Biochemist: A phenylalanine follows three glutamates in a loop of our target, a TonB family domain protein from Capnocytophaga.

The target is: MKTKILILFTFLFAGYSYAQIVSCDFNAKGVQEEEFPIPFYVVEEKPKFMACEDVSKEKEAECFKEQLNKHVIRYFYYPKEAIDKGIEGRININFQINTNGSVTVIGVRGTDKLLETVAKEIIEKLPTFIPGKQGGKPVPVTFSYPINFKLTYKN

The starting minibinder is: SIRERLQEALREVREAFRPVSDRIGRGYTADNPFLSFILRFDDDDPDNPVLTDEEGPPDPDRPSEEELEDLADLFLALYRIDQRLMALLRQ

Predicted complex (target, then binder):
């Protein structure tokens, strides 16, 4: 048996050793390379809807609230199963506006899974934002948004 | 190693951030109150409910304005430390 065949077989498993080396590196580096997000309340320059880009500084908070409310109203629905079971409640959604303006849902908490699903879908449909800034630099910003689901029956 | 110690310090600072950041997040201000979305049914027209919105009830566990300002000051102090550690790790 010539040793060249053994060397060639060993090279076929080199990818296995490479995968192990890459795995080890993830444990050492993954945490510190991400920018820590800043809460919306604290950030120097708050993220904005594109529709709010040209409003005066004094009206930015009002414009943000109006656009967010309009978005939630547009996509809001009450799931039929929740209606049939009389399920109501408050759903808290934690989401992040990334440095590129995209939105990531980071947590959903509430009274019922059916309502949590709706609330998550509403937030995931948010458009791309103008990102927030800290010290003149785009930063990730976290936002907590509660949605209350209520059923009212009137004669 | 110095790099590993800096990474460990960054992790510890970020663990301290989490409860502060979470508490601030519960206190989104009275200037932007959350809304209740109310689906209103009429027994005479059950297939055509009306969606309305109104101001939601206050969260009883919401931080006060004074607490929010203290939490914001604490967050910014921790954030300066985080940014210094990040700068050192880039070198």
């Amino acid at each position: 048996m010539k040793t060249k065949i053994l060397i060639l077989f060993t090279f076929l498993f080199a990818g296995y050793s490479y995968a192990q080396i890459v795995s080890c590196d993830f444990n050492a580096k993954g945490v510190q390379e991400e920018e820590f997000p800043i809460p919306f309340y604290v950030v120097e320059e708050k993220p904005k809807f594109m529709a709010c880009e040209d409003v005066s500084k004094e009206k930015e908070a009002e414009c943000f609230k109006e656009q967010l409310n309009k978005h939630v109203i547009r996509y809001f629905y009450y799931p039929k199963e929740a209606i049939d079971k009389g399920i109501e409640g408050r759903i808290n959604i934690n989401f992040q506006i990334n440095t590129n303006g995209s939105v990531t849902v980071i947590g959903v908490r509430g009274t019922d899974k059916l309502l949590e699903t709706v609330a998550k879908e509403i937030i995931e449909k948010l458009p791309t934002f103008i990102p927030g800034k800290q010290g003149g630099k785009p930063v990730p910003v976290t936002f907590s948004y509660p949605i209350n689901f209520k059923l009212t029956y009137k004669n | 190693s110095i790099r590993e110690r800096l990474q460990e310090a960054l992790r510890e600072v970020r663990e301290a951030f989490r409860p502060v950041s979470d508490r601030i997040g519960r206190g989104y201000t009275a200037d932007n109150p959350f809304l209740s979305f109310i689906l209103r049914f009429d027994d005479d027209d059950p297939d055509n409910p009306v969606l309305t919105d109104e101001e939601g009830p206050p969260d009883p566990d919401r931080p006060s304005e004074e607490e929010l300002e203290d939490l914001a000051d604490l967050f910014l102090a921790l954030y300066r430390i985080d940014q210094r550690l990040m700068a050192l790790l880039r070198q």

How do they meet?

Structural biologist: That phenylalanine, target F36, and the residues just beyond it meet the binder's two helices, while the binder's first strand pairs with the target from N148 to K154. These structures and all the outcomes are computed predictions, with no binding measurements behind them.

Biochemist: What happens with Y28I, F37E, Y79I and L89N?

Structural biologist: This mutant scores far below the start. It cannot be placed reliably, so its contacts are unknown. Binder F37 normally nestles against target V72, I73, F76 and I147, where burying a charge is probably costly, though the other mutations may contribute.

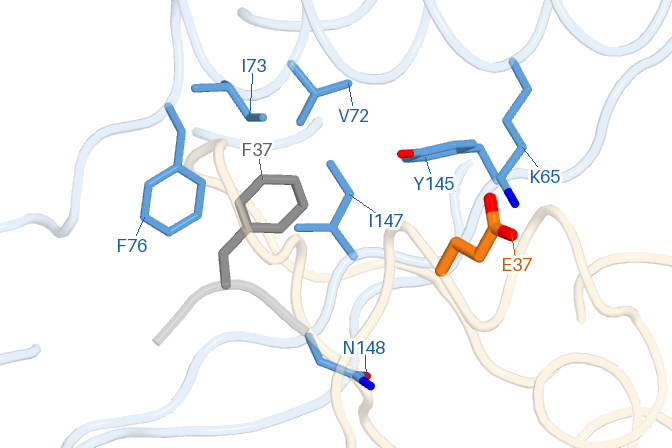
F37E overlaid on the earlier pose near target V72, I73, F76 and I147, with the old side chain gray, the new orange and the target blue. Each close-up shows one of several predicted models, with close polar atoms joined by dashes; the discussion ignores those that don't recur across predictions.

Biochemist: And N32Y, F34W, F41V and D59Q?

Structural biologist: Predicted affinity is lower than the start's, and the pose shifts. Valine at strand position 41 keeps the backbone pairing but no longer reaches target I83. Target R90 also loses its salt bridge to binder D59 and its packing with position 34.

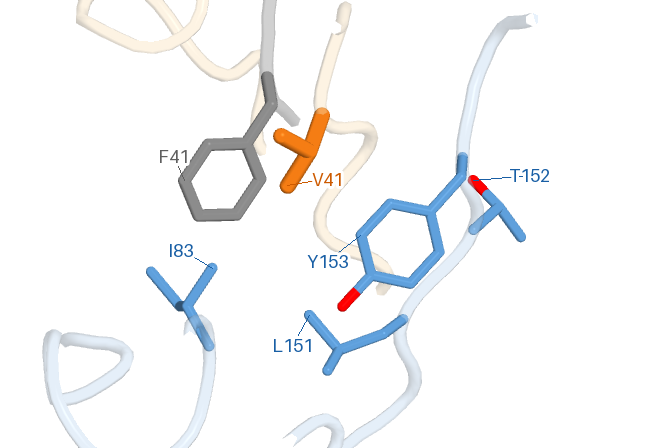
F41V beside target I83 and Y153.

Biochemist: What about F17I, S36A, E54D and D82E?

Structural biologist: It scores about level with the start. Alanine removes binder S36's hydrogen bond to target N148, while binder I17 and E82 both touch target F36. Gains and losses in the shifted pose may cancel.

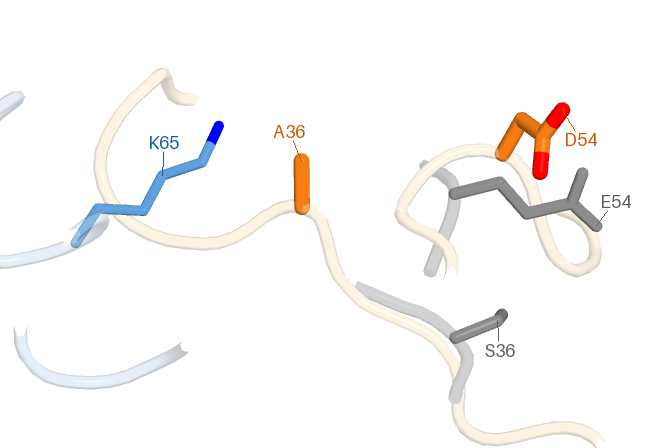
S36A and E54D near target K65, with the old binder overlaid on the new pose.

Biochemist: How do L76A and L89F fare?

Structural biologist: They score far below the start. In the second helix, alanine gives up L76's contact with target V42, and F89 finds no steady partner. The binder shifts, and its M17-equivalent position, still F17 here, leaves target F36, so L76 may help seat the helices.

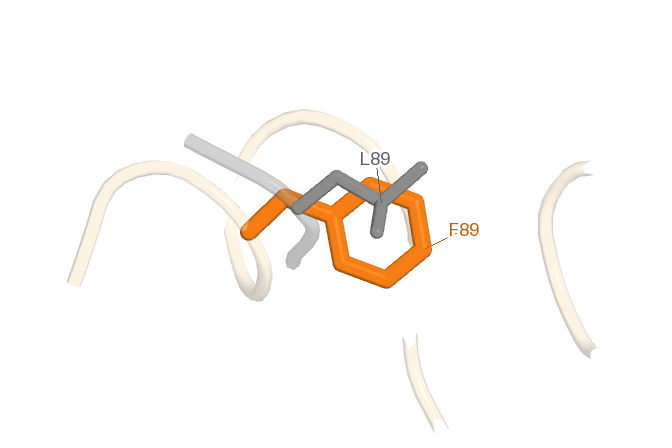
L89F, with the old binder overlaid on the new pose and no target residue close enough to draw.

Biochemist: Take L10F, I24L, S36G and E69D.

Structural biologist: Predicted affinity is far lower. As the pose moves, the first helix loses contact with target Y41 at position 24 and with target F40 at position 28. Glycine may also loosen the pairing strand, since alanine there loses the same hydrogen bond without an overall penalty.

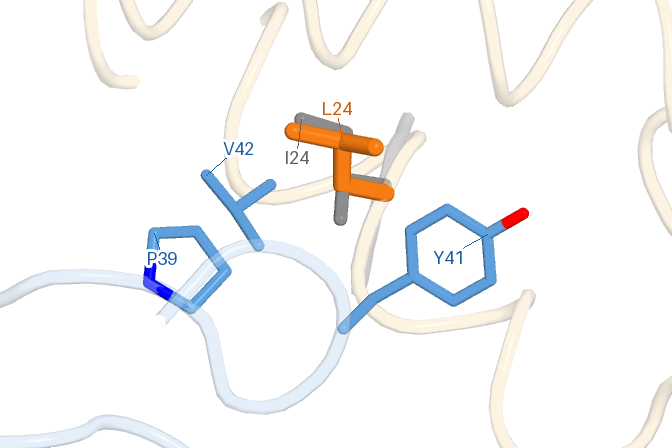
I24L by target P39, Y41 and V42, with the old binder overlaid on the new pose.

Biochemist: R3Y with F75V?

Structural biologist: That pair scores below the start. Binder F75 spans target F36, I38, P39 and V42, whereas valine reaches only P39 and V42. Position 3 has no steady contact either way, making the missing ring the likelier cause.

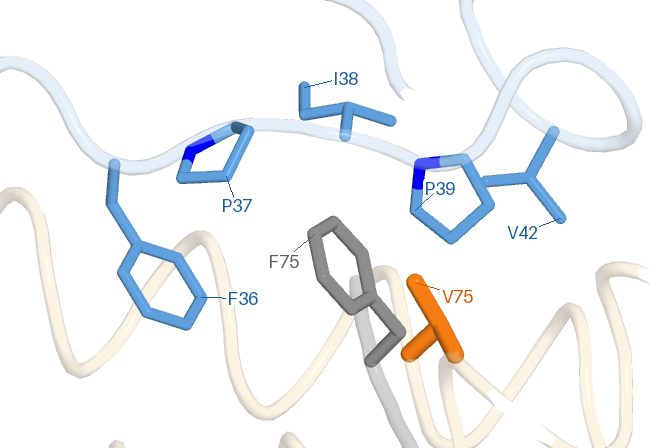
F75V facing target F36, I38, P39 and V42.

Biochemist: What do F17M and Y28Q do?

Structural biologist: Predicted affinity is higher, so this mutant becomes the current lead. In the first helix, methionine maintains contact with target F36, while glutamine gives up tyrosine's packing against target F40 and F143. The contacts do not readily explain the gain.

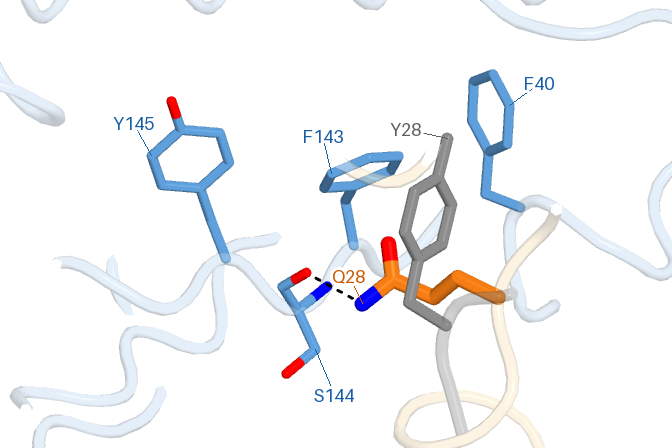
Y28Q near target F40, F143 and S144.

Biochemist: On that background, L39P, L51F, Q83V and R90A?

Structural biologist: The mutant scores below the current lead. Proline lacks a backbone amide hydrogen, and position 39 stops pairing with target K150 and T152. The second helix also forfeits its hydrogen bond and salt bridge to target E35. Either loss could matter.

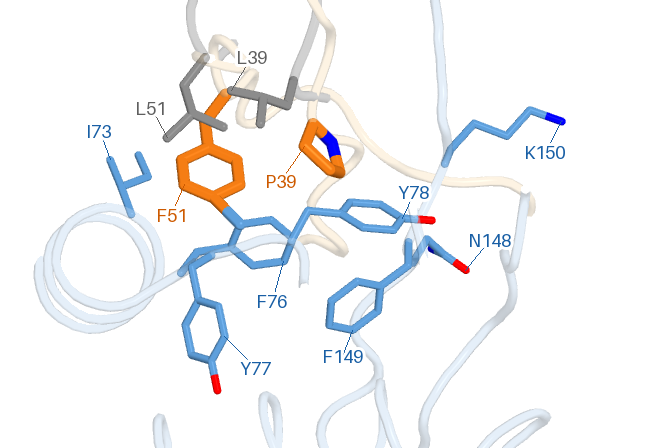
L39P and L51F near target I73, F76 and Y78, with the old binder overlaid on the new pose.

Biochemist: How about R14L, I24L, P33A and Y79E?

Structural biologist: Here predicted affinity is far lower. Binder R14's hydrogen bond to the backbone of target E34 disappears, as does binder Y79's packing against target I38. L24 keeps its partners, which suggests the damage lies mainly along that target loop.

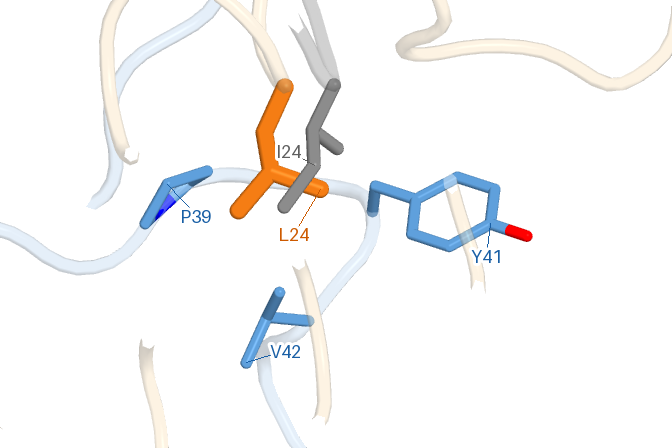
I24L alongside target P39, Y41 and V42.

Biochemist: And R14K, L39E, L51F and A72E?

Structural biologist: They score below the current lead. Lysine preserves the bond to target E34, but glutamate at 39 loses both the strand pairing and the contacts with target Y78, I83 and L151, a patch probably too greasy for a charge. Binder positions 68 and 72 also slip off target Y41.

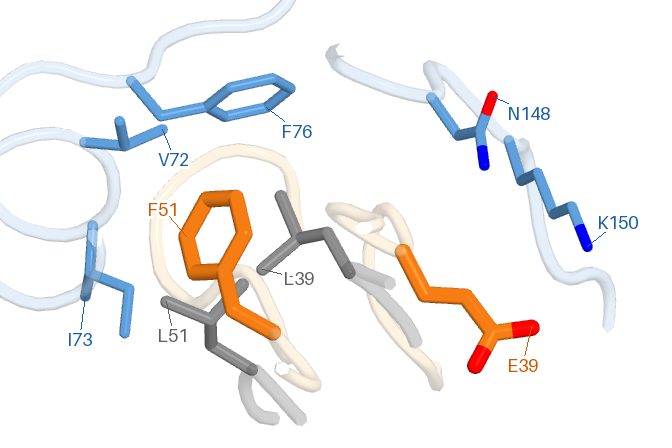
L39E and L51F near target I73, F76 and K150, with the old binder overlaid on the new pose.

Biochemist: What comes of F34G, S36Q, F41L and D53T?

Structural biologist: This mutant scores above the current lead and replaces it. Binder Q36 lies against target N148 and K150, L41 and T53 retain their predecessors' contacts, and binder L35 gains target V72. Removing the loop's ring at 34 may let the strand settle, but no mutation is isolated.

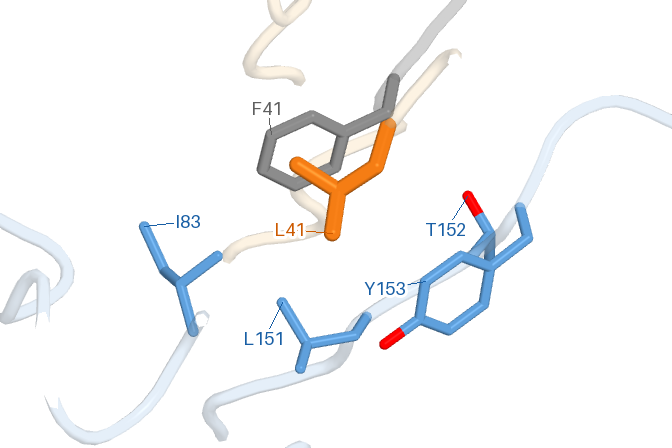
F41L beside target I83 and Y153.

Biochemist: From there, Q36D and L41F?

Structural biologist: Predicted affinity is essentially unchanged, so the current lead stays. Aspartate hydrogen-bonds to target N148 and forms a salt bridge with target K150, perhaps offset by losses elsewhere. Phenylalanine at 41 touches the same residues as leucine.

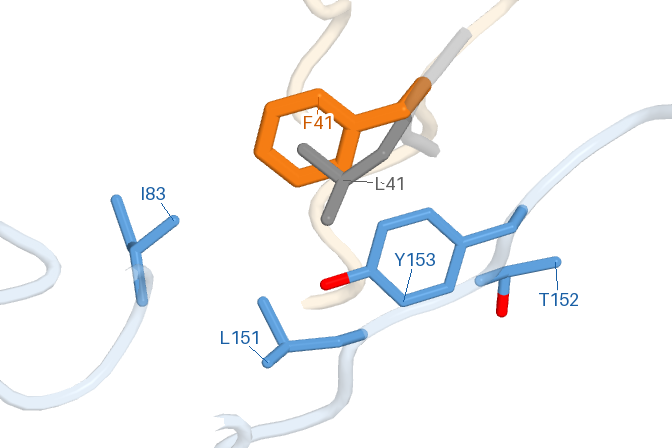
L41F by target I83 and Y153, with the old binder overlaid on the new pose.

Biochemist: S21L and G56A?

Structural biologist: They score about the same and are not kept. Leucine in the first helix adds packing with target F36 and P39, but binder F75 loses target V42, possibly an even trade.

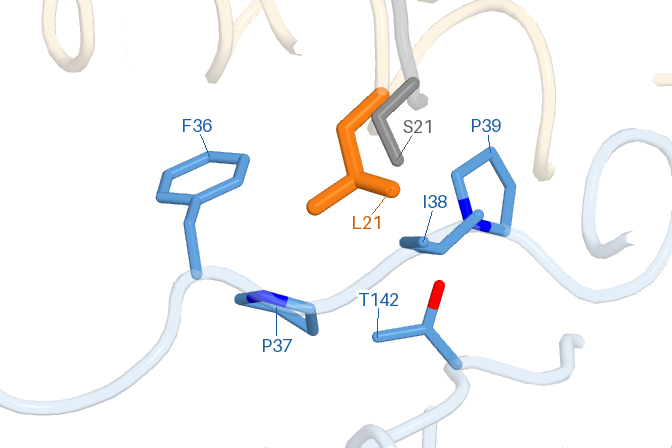
S21L near target F36 and P39.

Biochemist: What of L35F and P57E?

Structural biologist: Predicted affinity holds steady, and neither is carried forward. Phenylalanine at the strand's start keeps target N69 and I73 but loses V72. The hydrogen bond from loop position 57 to target R90 survives, as it uses the binder's backbone.

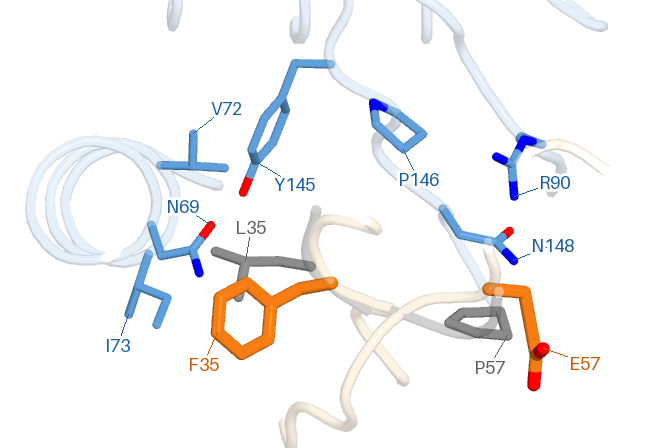
L35F and P57E among target N69, V72, I73 and R90.

Biochemist: And R3N, Q36L, I38L and L51I?

Structural biologist: The mutant scores on a par with the current lead, which stays. Binder R3's salt bridge to target E33 and binder L51's contact with target F76 both vanish, suggesting that they are dispensable here. The new leucines still touch target N148 and K150.

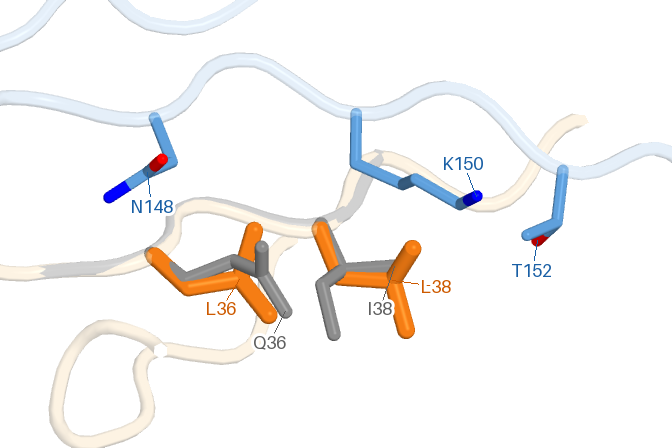
Q36L and I38L opposite target N148, K150 and T152.

Biochemist: Which design ranks highest overall?

Structural biologist: The one carrying F17M, Y28Q, F34G, S36Q, F41L and D53T, which scores far above the start and has a confidently predicted interface.

Its sequence is: SIRERLQEALREVREAMRPVSDRIGRGQTADNPGLQFILRLDDDDPDNPVLTTEEGPPDPDRPSEEELEDLADLFLALYRIDQRLMALLRQ

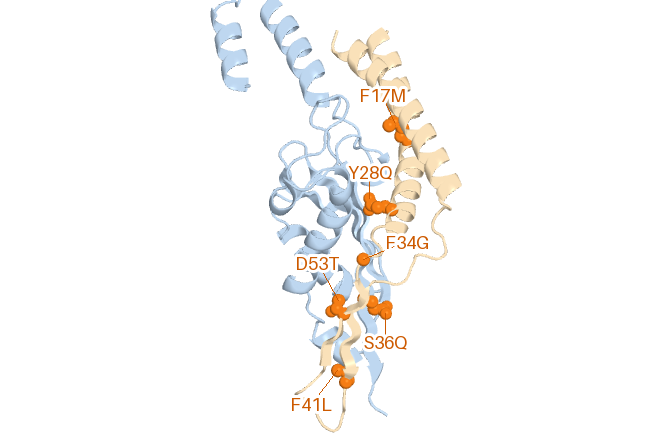
The whole final complex, with the target pale blue, the binder pale orange and side chains that differ from the start as orange spheres.

Biochemist: So what does this target want from a binder?

Structural biologist: The predictions favor a strand paired along target N148 to K154, with hydrophobic side chains facing the neighboring target helices: binder F37, L39, and leucine or phenylalanine at 41. Binder position 36 accepts varied side chains.

They also favor helices that cover target F36 to V42 with substantial nonpolar or aromatic residues, namely binder M17, I24, F75, L76 and Y79. Binder R14, Q83 and R90 supply polar partners for target E34 and E35.

Because the mutations come in groups, individual roles remain inferences. Still, the predictions argue against acidic residues at binder positions 37, 39 and 79, proline or glycine within the pairing strand, and small side chains at 41, 75 and 76.